# Side chains at the interface of an RsfS minibinder

The binder covers a stretch of sheet, with its flanking loops and short helices, on the ribosomal silencing factor RsfS from Microthrix. It is a three-helix minibinder of 81 residues.

Target sequence: MTLETDELTNLDVDTVALARAASFAADAKDGAAIEVLDVSGVQVMCDVFVLVSGRTERQVKAIADEVEAVVRERTGRTPQSVEGRDSLRWVLLDYGDVIVHAFVEEDRGYYRLERLYGDVPRLQWQ

Starting binder: WSELKAFFKLLEAAGMVAGVRRELKSGPVDEEKRKFIQSVLQQAKQLLEEAKELAPDSDKIWKANIDDVMAQVLELIKENQ

The predicted pose of the binder on its target:
């Protein structure tokens, strides 16, 4: 089904589906501060950032692993590249149109990230 | 909030690097694609320079991450001249 909200219909349906699958997976692993940002107006190489934090490197790994599994199951897609698996403090999953950023929470201020991105639209993922 | 602004600029630049690497894997690089890649890399470089100004010198985590992504940007610029 097509999206019905006018702000969120600027994105490809497949892009939205992937971002929602990634967000669902992150939430299933108790990811914190999950944000889905429409960056197509400011980012030239992708359309959506999915941001999530975990308390520990182990949780970041669980989040990243679950994102890969759920995105593959729901959309058939796998990351074109993955960065940061060695340290697990900041893992980047690049799907092309969507980039998933999972990182260890160092600062509670992270929960206010949307204020720093200004007018970047947020996708409702739940 | 300078730290959070630096963090977002770092994320943005890292995404640009990932996208450039994806473009390089997708096929031969003609002149138009090379110009596009260089434009994106210059944007990433500027974002990292701004992030470095926003992160204090004593912030070892931010500086190390910014330096790492900058090194990748500079290498890619050199490889695609």
């Amino acid at each position: 089904m097509t999206l019905e909200t006018d702000e969120l219909t600027n994105l490809d349906v497949d892009t939205v589906a992937l971002a929602r699958a990634a967000s669902f997976a992150a939430d299933a692993k108790d990811g914190a501060a999950i944000e889905v940002l429409d960056v197509s107006g400011v980012q030239v190489m992708c359309d959506v950032f999915v941001l999530v934090s975990g308390r520990t490197e182990r949780q970041v790994k669980a989040i990243a692993d679950e994102v890969e599994a759920v995105v593959r199951e729901r959309t058939g897609r796998t990351p074109q590249s993955v960065e940061g698996r060695d340290s697990l403090r900041w893992v980047l999953l690049d799907y092309g149109d969507v980039i998933v950023h999972a990182f260890v929470e160092e600062d509670r201020g992270y929960y206010r990230l949307e204020r720093l991105y200004g007018d970047v639209p947020r996708l409702q993922w739940q | 909030w300078s730290e959070l602004k630096a963090f977002f600029k770092l994320l943005e630049a890292a995404g640009m690097v990932a996208g450039v690497r994806r473009e390089l894997k997708s096929g031969p690089v003609d002149e138009e694609k090379r110009k596009f890649i260089q434009s994106v890399l210059q944007q990433a470089k500027q974002l990292l320079e701004e992030a470095k100004e926003l992160a204090p010198d004593s912030d070892k985590i931010w500086k190390a991450n910014i330096d790492d992504v900058m090194a990748q940007v500079l290498e890619l610029i050199k490889e695609n001249q």

All structures and outcomes here are predictions from a structural model, plausible but untested by experiment. Each variant is compared with the parent sequence, the best design up to that point, and its substitutions are carried forward only if it becomes the new parent.

## 1. M16F

Q: What does M16F, in the binder's first helix, do?

A: The variant is predicted to bind worse. Met16 rests against target Met45, whereas the phenylalanine version has no reliable placement. A rigid ring may fit less easily than a flexible chain.

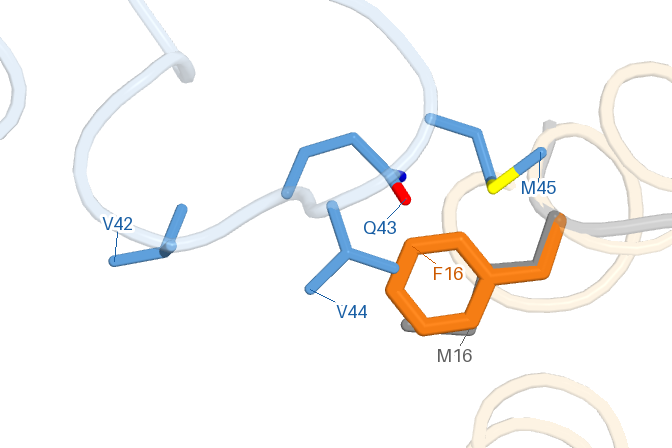
M16F overlaid on the parent's pose, with the old side chain gray, the new one orange, and target Val42, Gln43, Val44 and Met45 blue. Each close-up shows one of several predicted models, with close polar atoms joined by dashes; the text follows the consensus of the predictions, so the two can differ.

## 2. V20E

Q: How does V20E, one turn along, fare?

A: It is disfavored by the calculation. Val20 only grazes target Met45, and with glutamate the binding geometry is uncertain. A charge may be unwelcome beside that nonpolar side chain.

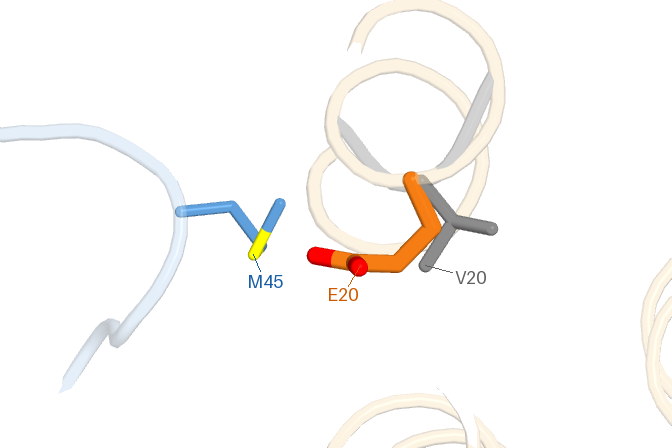
V20E overlaid on the parent's pose, beside target Met45.

## 3. R22M

Q: What follows from R22M, later in the first helix?

A: A predicted loss follows. Arg22 forms a salt bridge with target Asp94, hydrogen-bonds to the backbone of Met45 and Gly96, and lies against Gln80. Methionine cannot supply those polar interactions, which probably explains why no convincing complex emerges.

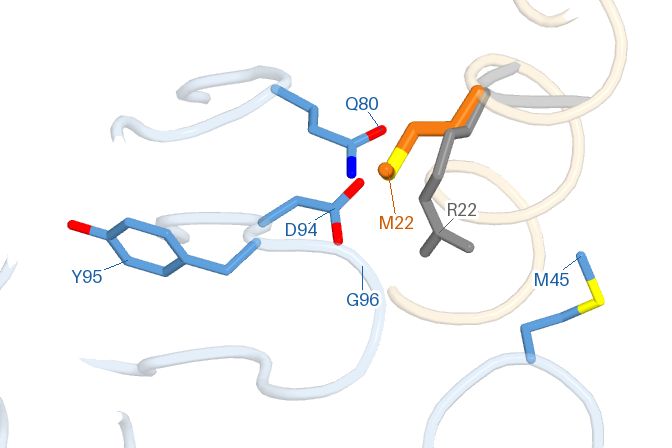
R22M overlaid on the parent's pose, among target Met45, Gln80, Asp94 and Gly96.

## 4. W1S, A14I and G15S

Q: What do W1S, A14I and G15S do together?

A: This variant is less likely to bind, by the model. In the parent, Ala14 meets target Trp90, Gly15 brushes target Met45 and Ile99, and Trp1 skims target Leu116. The variant lacks a dependable pose, perhaps through crowding at 14 and 15, but no substitution is isolated.

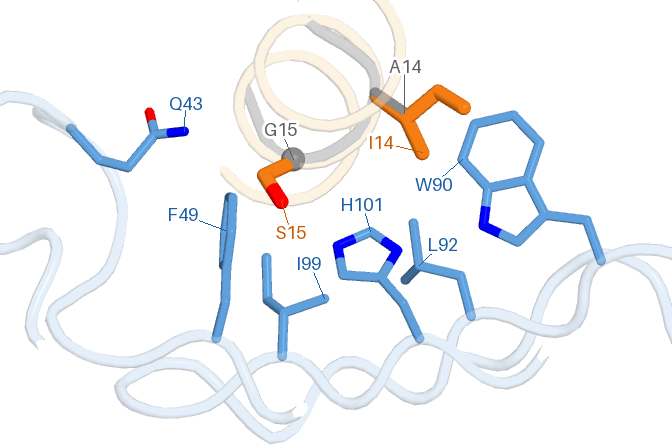
A14I and G15S overlaid on the parent's pose, near target Trp90, Leu92 and Ile99.

## 5. G19M

Q: What happens when G19M adds a side chain to the first helix?

A: The binder is predicted to bind more weakly. Gly19 lightly touches target Met45, and the variant cannot be placed with confidence. There may be little room here.

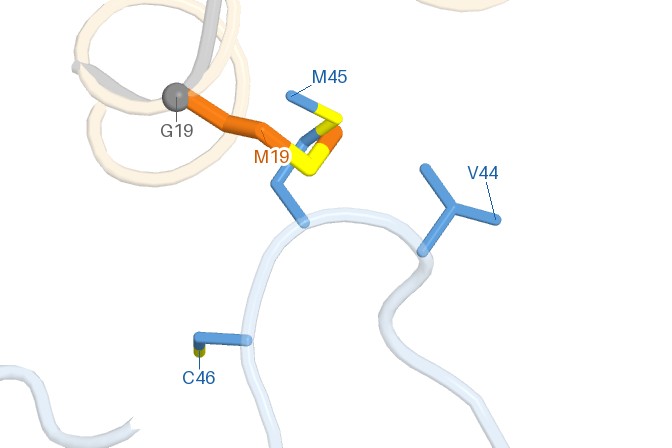
G19M overlaid on the parent's pose, by target Val44, Met45 and Cys46.

## 6. L4V, F7Q and Q43G

Q: How does the combination of L4V, F7Q and Q43G compare?

A: It is a predicted loss. Binder Leu4 contacts target Gly109 and Leu116, Phe7 contacts target Phe103 and Tyr110, and the binder's Gln43 grazes target Val44. No clear binding mode remains. Losing the aromatic ring is one possible cause among the three changes.

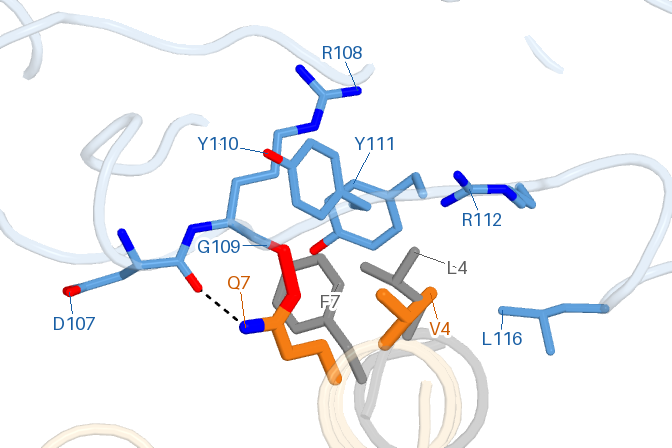
L4V and F7Q near target Gly109, Tyr110 and Leu116.

## 7. E12D, A18T and R22L

Q: What is the effect of E12D, A18T and R22L?

A: The calculation disfavors them. In the parent, Glu12 makes a backbone hydrogen bond to target Gln43, while Ala18 and Arg22 meet target Asp94. The variant's placement is unresolved. Removing arginine could suffice, as R22M suggests, though the other substitutions may contribute.

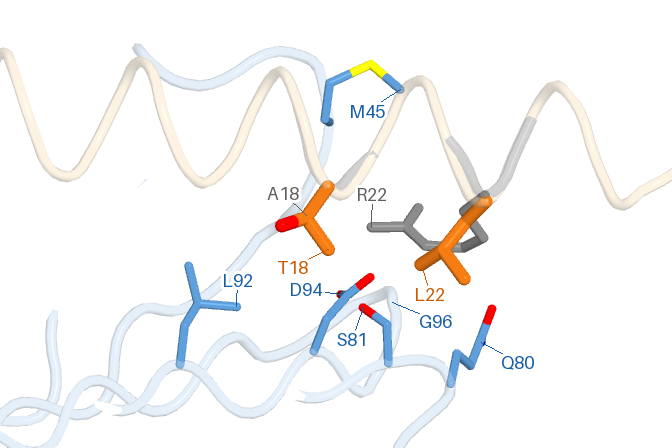
R22L and A18T overlaid on the parent's pose, near target Met45, Gln80 and Asp94.

## 8. E12L

Q: What does E12L do in the middle of the first helix?

A: It brings a large predicted gain and becomes the parent sequence. Leu12 keeps the backbone hydrogen bond to target Gln43 and adds packing against Val39, Val42, Gln43 and Phe49. Binder Phe8 also reaches target Val39 and Val120, although binder Val40 leaves target Val44. This largely hydrophobic patch appears to suit leucine much better than a carboxylate, which is costly to bury.

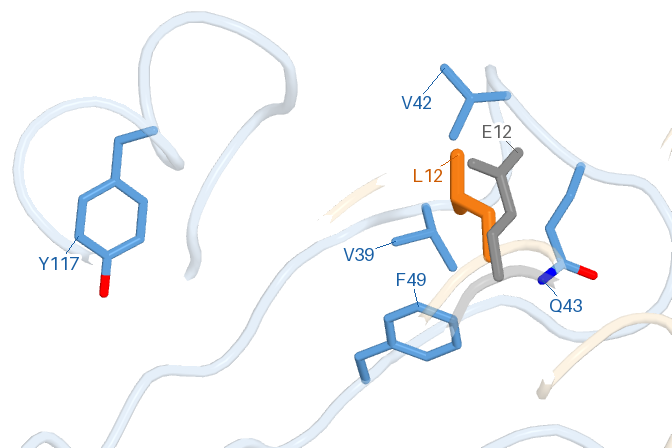
E12L among target Val39, Val42, Gln43 and Phe49.

## 9. W1S

Q: How does W1S fare alone, at the binder's N-terminus?

A: It is predicted to bind better and is carried forward. Neither residue holds a steady target contact, so the contacts offer little explanation, though binder Val40 regains target Val44. The result hints that A14I or G15S caused the loss in variant 4, albeit in a different parent.

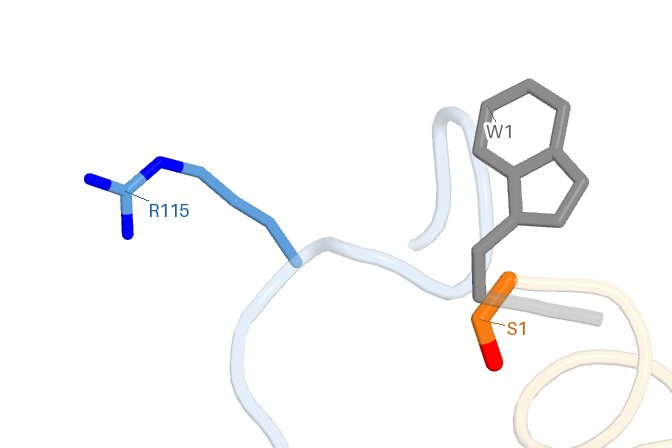
W1S with target Arg115.

## 10. L12N

Q: What happens with L12N, a polar residue of similar size?

A: Binding is predicted to weaken. Asn12 keeps the backbone bond to target Gln43, adds another hydrogen bond to it and still meets Phe49, but loses Val42. Binder Phe8 also loses target Tyr117. Nonpolar packing seems worth more here than the extra bond.

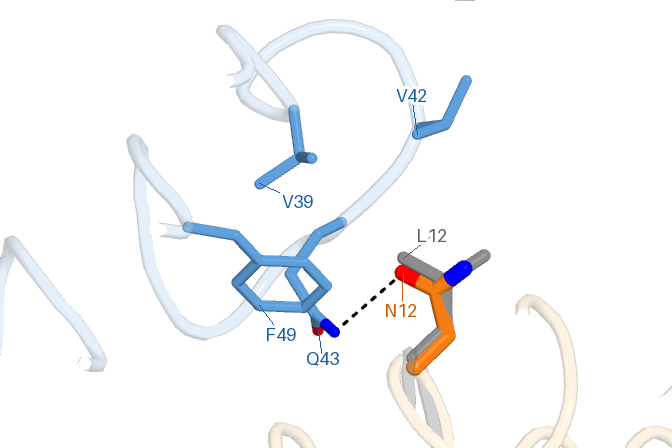
L12N among target Val39, Val42, Gln43 and Phe49.

## 11. G19V

Q: How does the model respond to G19V?

A: It finds the variant far less likely to bind. Glycine's light contact with target Met45 gives way to an uncertain pose. Both valine and methionine are disfavored, suggesting that the helix approaches too closely for a bulky side chain.

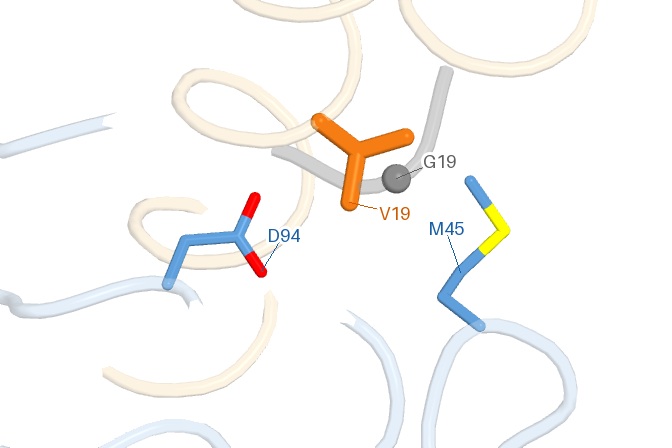
G19V near target Met45 and Asp94.

## 12. A18N

Q: What does A18N do at the neighboring position?

A: The predicted loss is large. Ala18 sits against target Asp94, and with asparagine no trustworthy complex is found. The larger side chain may crowd Asp94, the salt-bridge partner of binder Arg22.

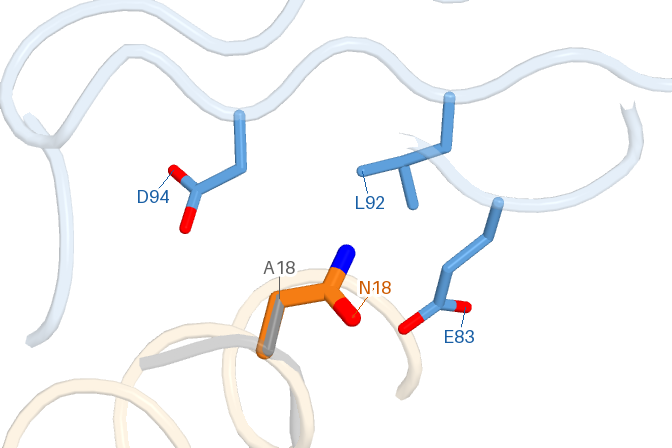
A18N overlaid on the parent's pose, near target Glu83, Leu92 and Asp94.

## 13. N65Q

Q: What comes of N65Q, in the third helix?

A: Predicted binding is about the same, so the parent stays. Both amides lie against target Trp90, which apparently accepts either length. Elsewhere, binder Leu12 gains packing with target Gln43, and binder Val40 loses target Val44.

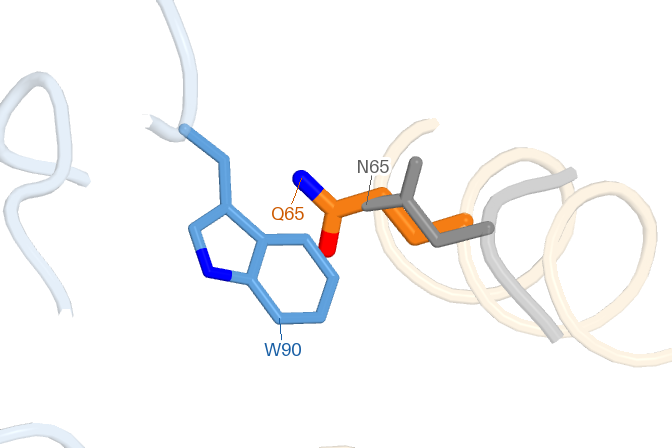
N65Q beside target Trp90.

## 14. V40Y

Q: How does V40Y, in the second helix, compare?

A: It is predicted to bind far more weakly. Tyr40 retains valine's contacts with target Val44 and Met45 and adds hydrogen bonds to Gln43 and the Met45 backbone. Other binder residues gain contacts too, but Met16 loses target Gln43 and Met45. The ring may displace Met16, a cost that the new bonds seemingly do not repay.

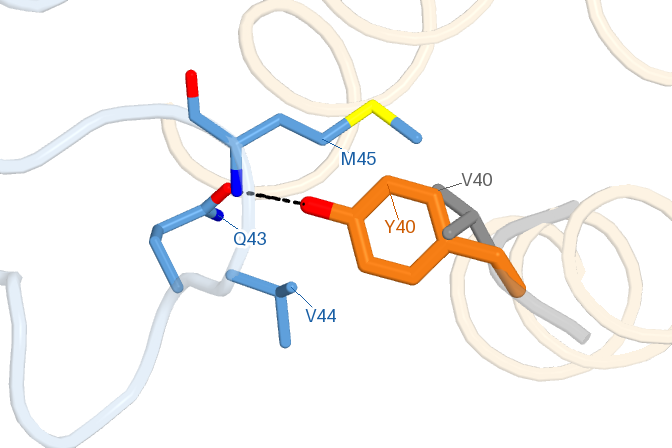
V40Y against target Gln43, Val44 and Met45.

## 15. L4D, E23V and W62L

Q: What do L4D, E23V and W62L do together?

A: They are favored by the calculation, and all three enter the parent sequence. Where Leu4 touched target Leu113 and Leu116, Asp4 meets Tyr111 and Arg112 and hydrogen-bonds to the Arg112 backbone. Val23, like Glu23, only skims target Met45. Leu62 reaches target Tyr111, whereas Trp62 had no lasting contact.

Binder Glu3 and Asp59 also engage target Tyr111, and Ile61 meets target Glu106, while Phe8 loses target Tyr117. The cluster around Tyr111 plausibly explains the gain, but no single substitution can be credited.

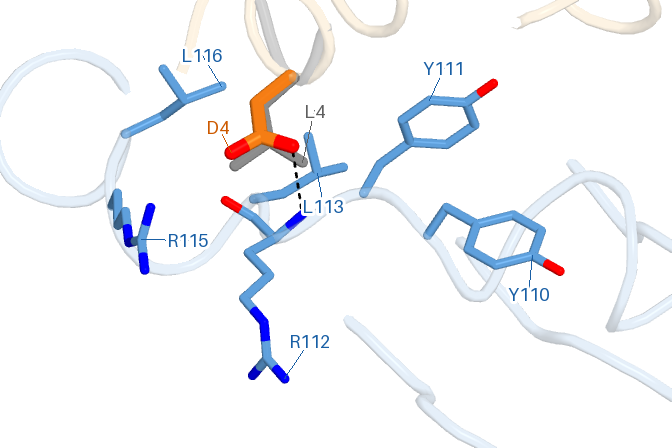
L4D near target Tyr111, Arg112, Leu113 and Leu116.

## 16. L10E, R22I and V69K

Q: What results from L10E, R22I and V69K?

A: The variant is much less likely to bind, by the model. Binder Leu10 and Val69 both cover target Trp90, and Arg22 pairs with target Asp94. With the first two charged and the salt bridge removed, no reliable pose survives. Any of the three could contribute.

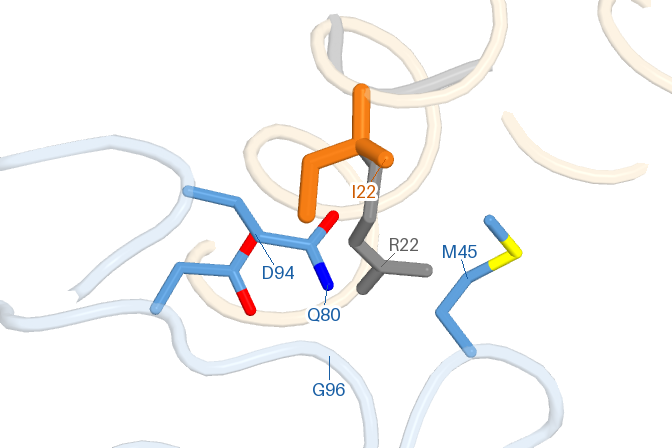
R22I overlaid on the parent's pose, among target Met45, Gln80, Asp94 and Gly96.

## 17. D59N

Q: What does D59N do in the loop before the third helix?

A: The prediction is essentially unchanged, and Asp59 stays. Either residue hydrogen-bonds to target Tyr111, so the charge seems dispensable. Binder Lys5 and Phe8 gain target Leu116 and Tyr117, respectively, while binder Ile61 and Leu62 lose target Glu106 and Tyr111.

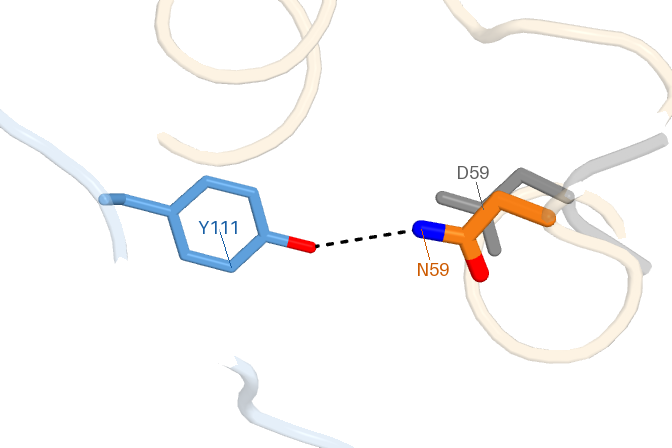
D59N beside target Tyr111.

## 18. F7Y, F8W and D59Q

Q: How do F7Y, F8W and D59Q fare as a set?

A: The variant is predicted to bind worse. Tyr7 keeps target Phe103 and Tyr111 but loses Arg108 and Leu113. Trp8 trades target Val42 for Leu113, and Gln59 gives up the hydrogen bond to target Tyr111 to rest on Tyr110. Binder Glu3, Leu12 and Ile61 also lose contacts. The larger side chains may disturb a close fit, though their effects cannot be separated.

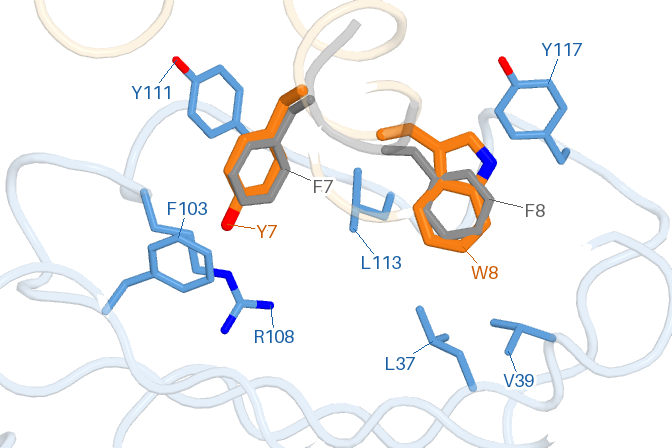
F8W and F7Y among target Leu37, Val39, Phe103, Tyr111 and Leu113.

## The resulting design

Variant 15 is the best overall. It carries W1S, L4D, E12L, E23V and W62L, and is predicted to bind far better than the starting design, with a confidently modelled interface.

Final binder: SSEDKAFFKLLLAAGMVAGVRRVLKSGPVDEEKRKFIQSVLQQAKQLLEEAKELAPDSDKILKANIDDVMAQVLELIKENQ

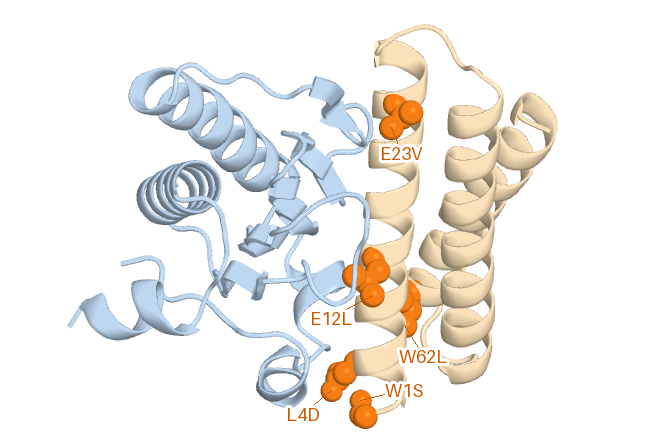
The final complex, with the target pale blue, the binder pale orange and the side chains that differ from the start as orange spheres.

## What RsfS wants from a binder

The predictions favor a first helix with a hydrophobic face. Binder Phe7, Phe8, Leu11 and Leu12 cover the target surface around Val39, Val42, Phe49 and Phe103, and the clearest evidence is for leucine over glutamate or asparagine at 12. Further along, the model prefers flexible Met16, small Ala18 and Gly19, nonpolar Val20, and Arg22 to reach target Asp94 and the nearby backbone.

Around this core, compact Val40 suits target Val44 and Met45. Grouped substitutions give less direct support to nonpolar binder residues 10, 14 and 69 over target Trp90, and to binder Asp4 and Leu62 beside target Tyr111. Either aspartate or asparagine at binder position 59 supplies a hydrogen bond to that tyrosine.

The predictions argue against added bulk at binder positions 18, 19 and 40, a phenyl ring at 16, polar residues on the hydrophobic face, and removal of Arg22. They also caution against gaining hydrogen bonds at the expense of existing packing.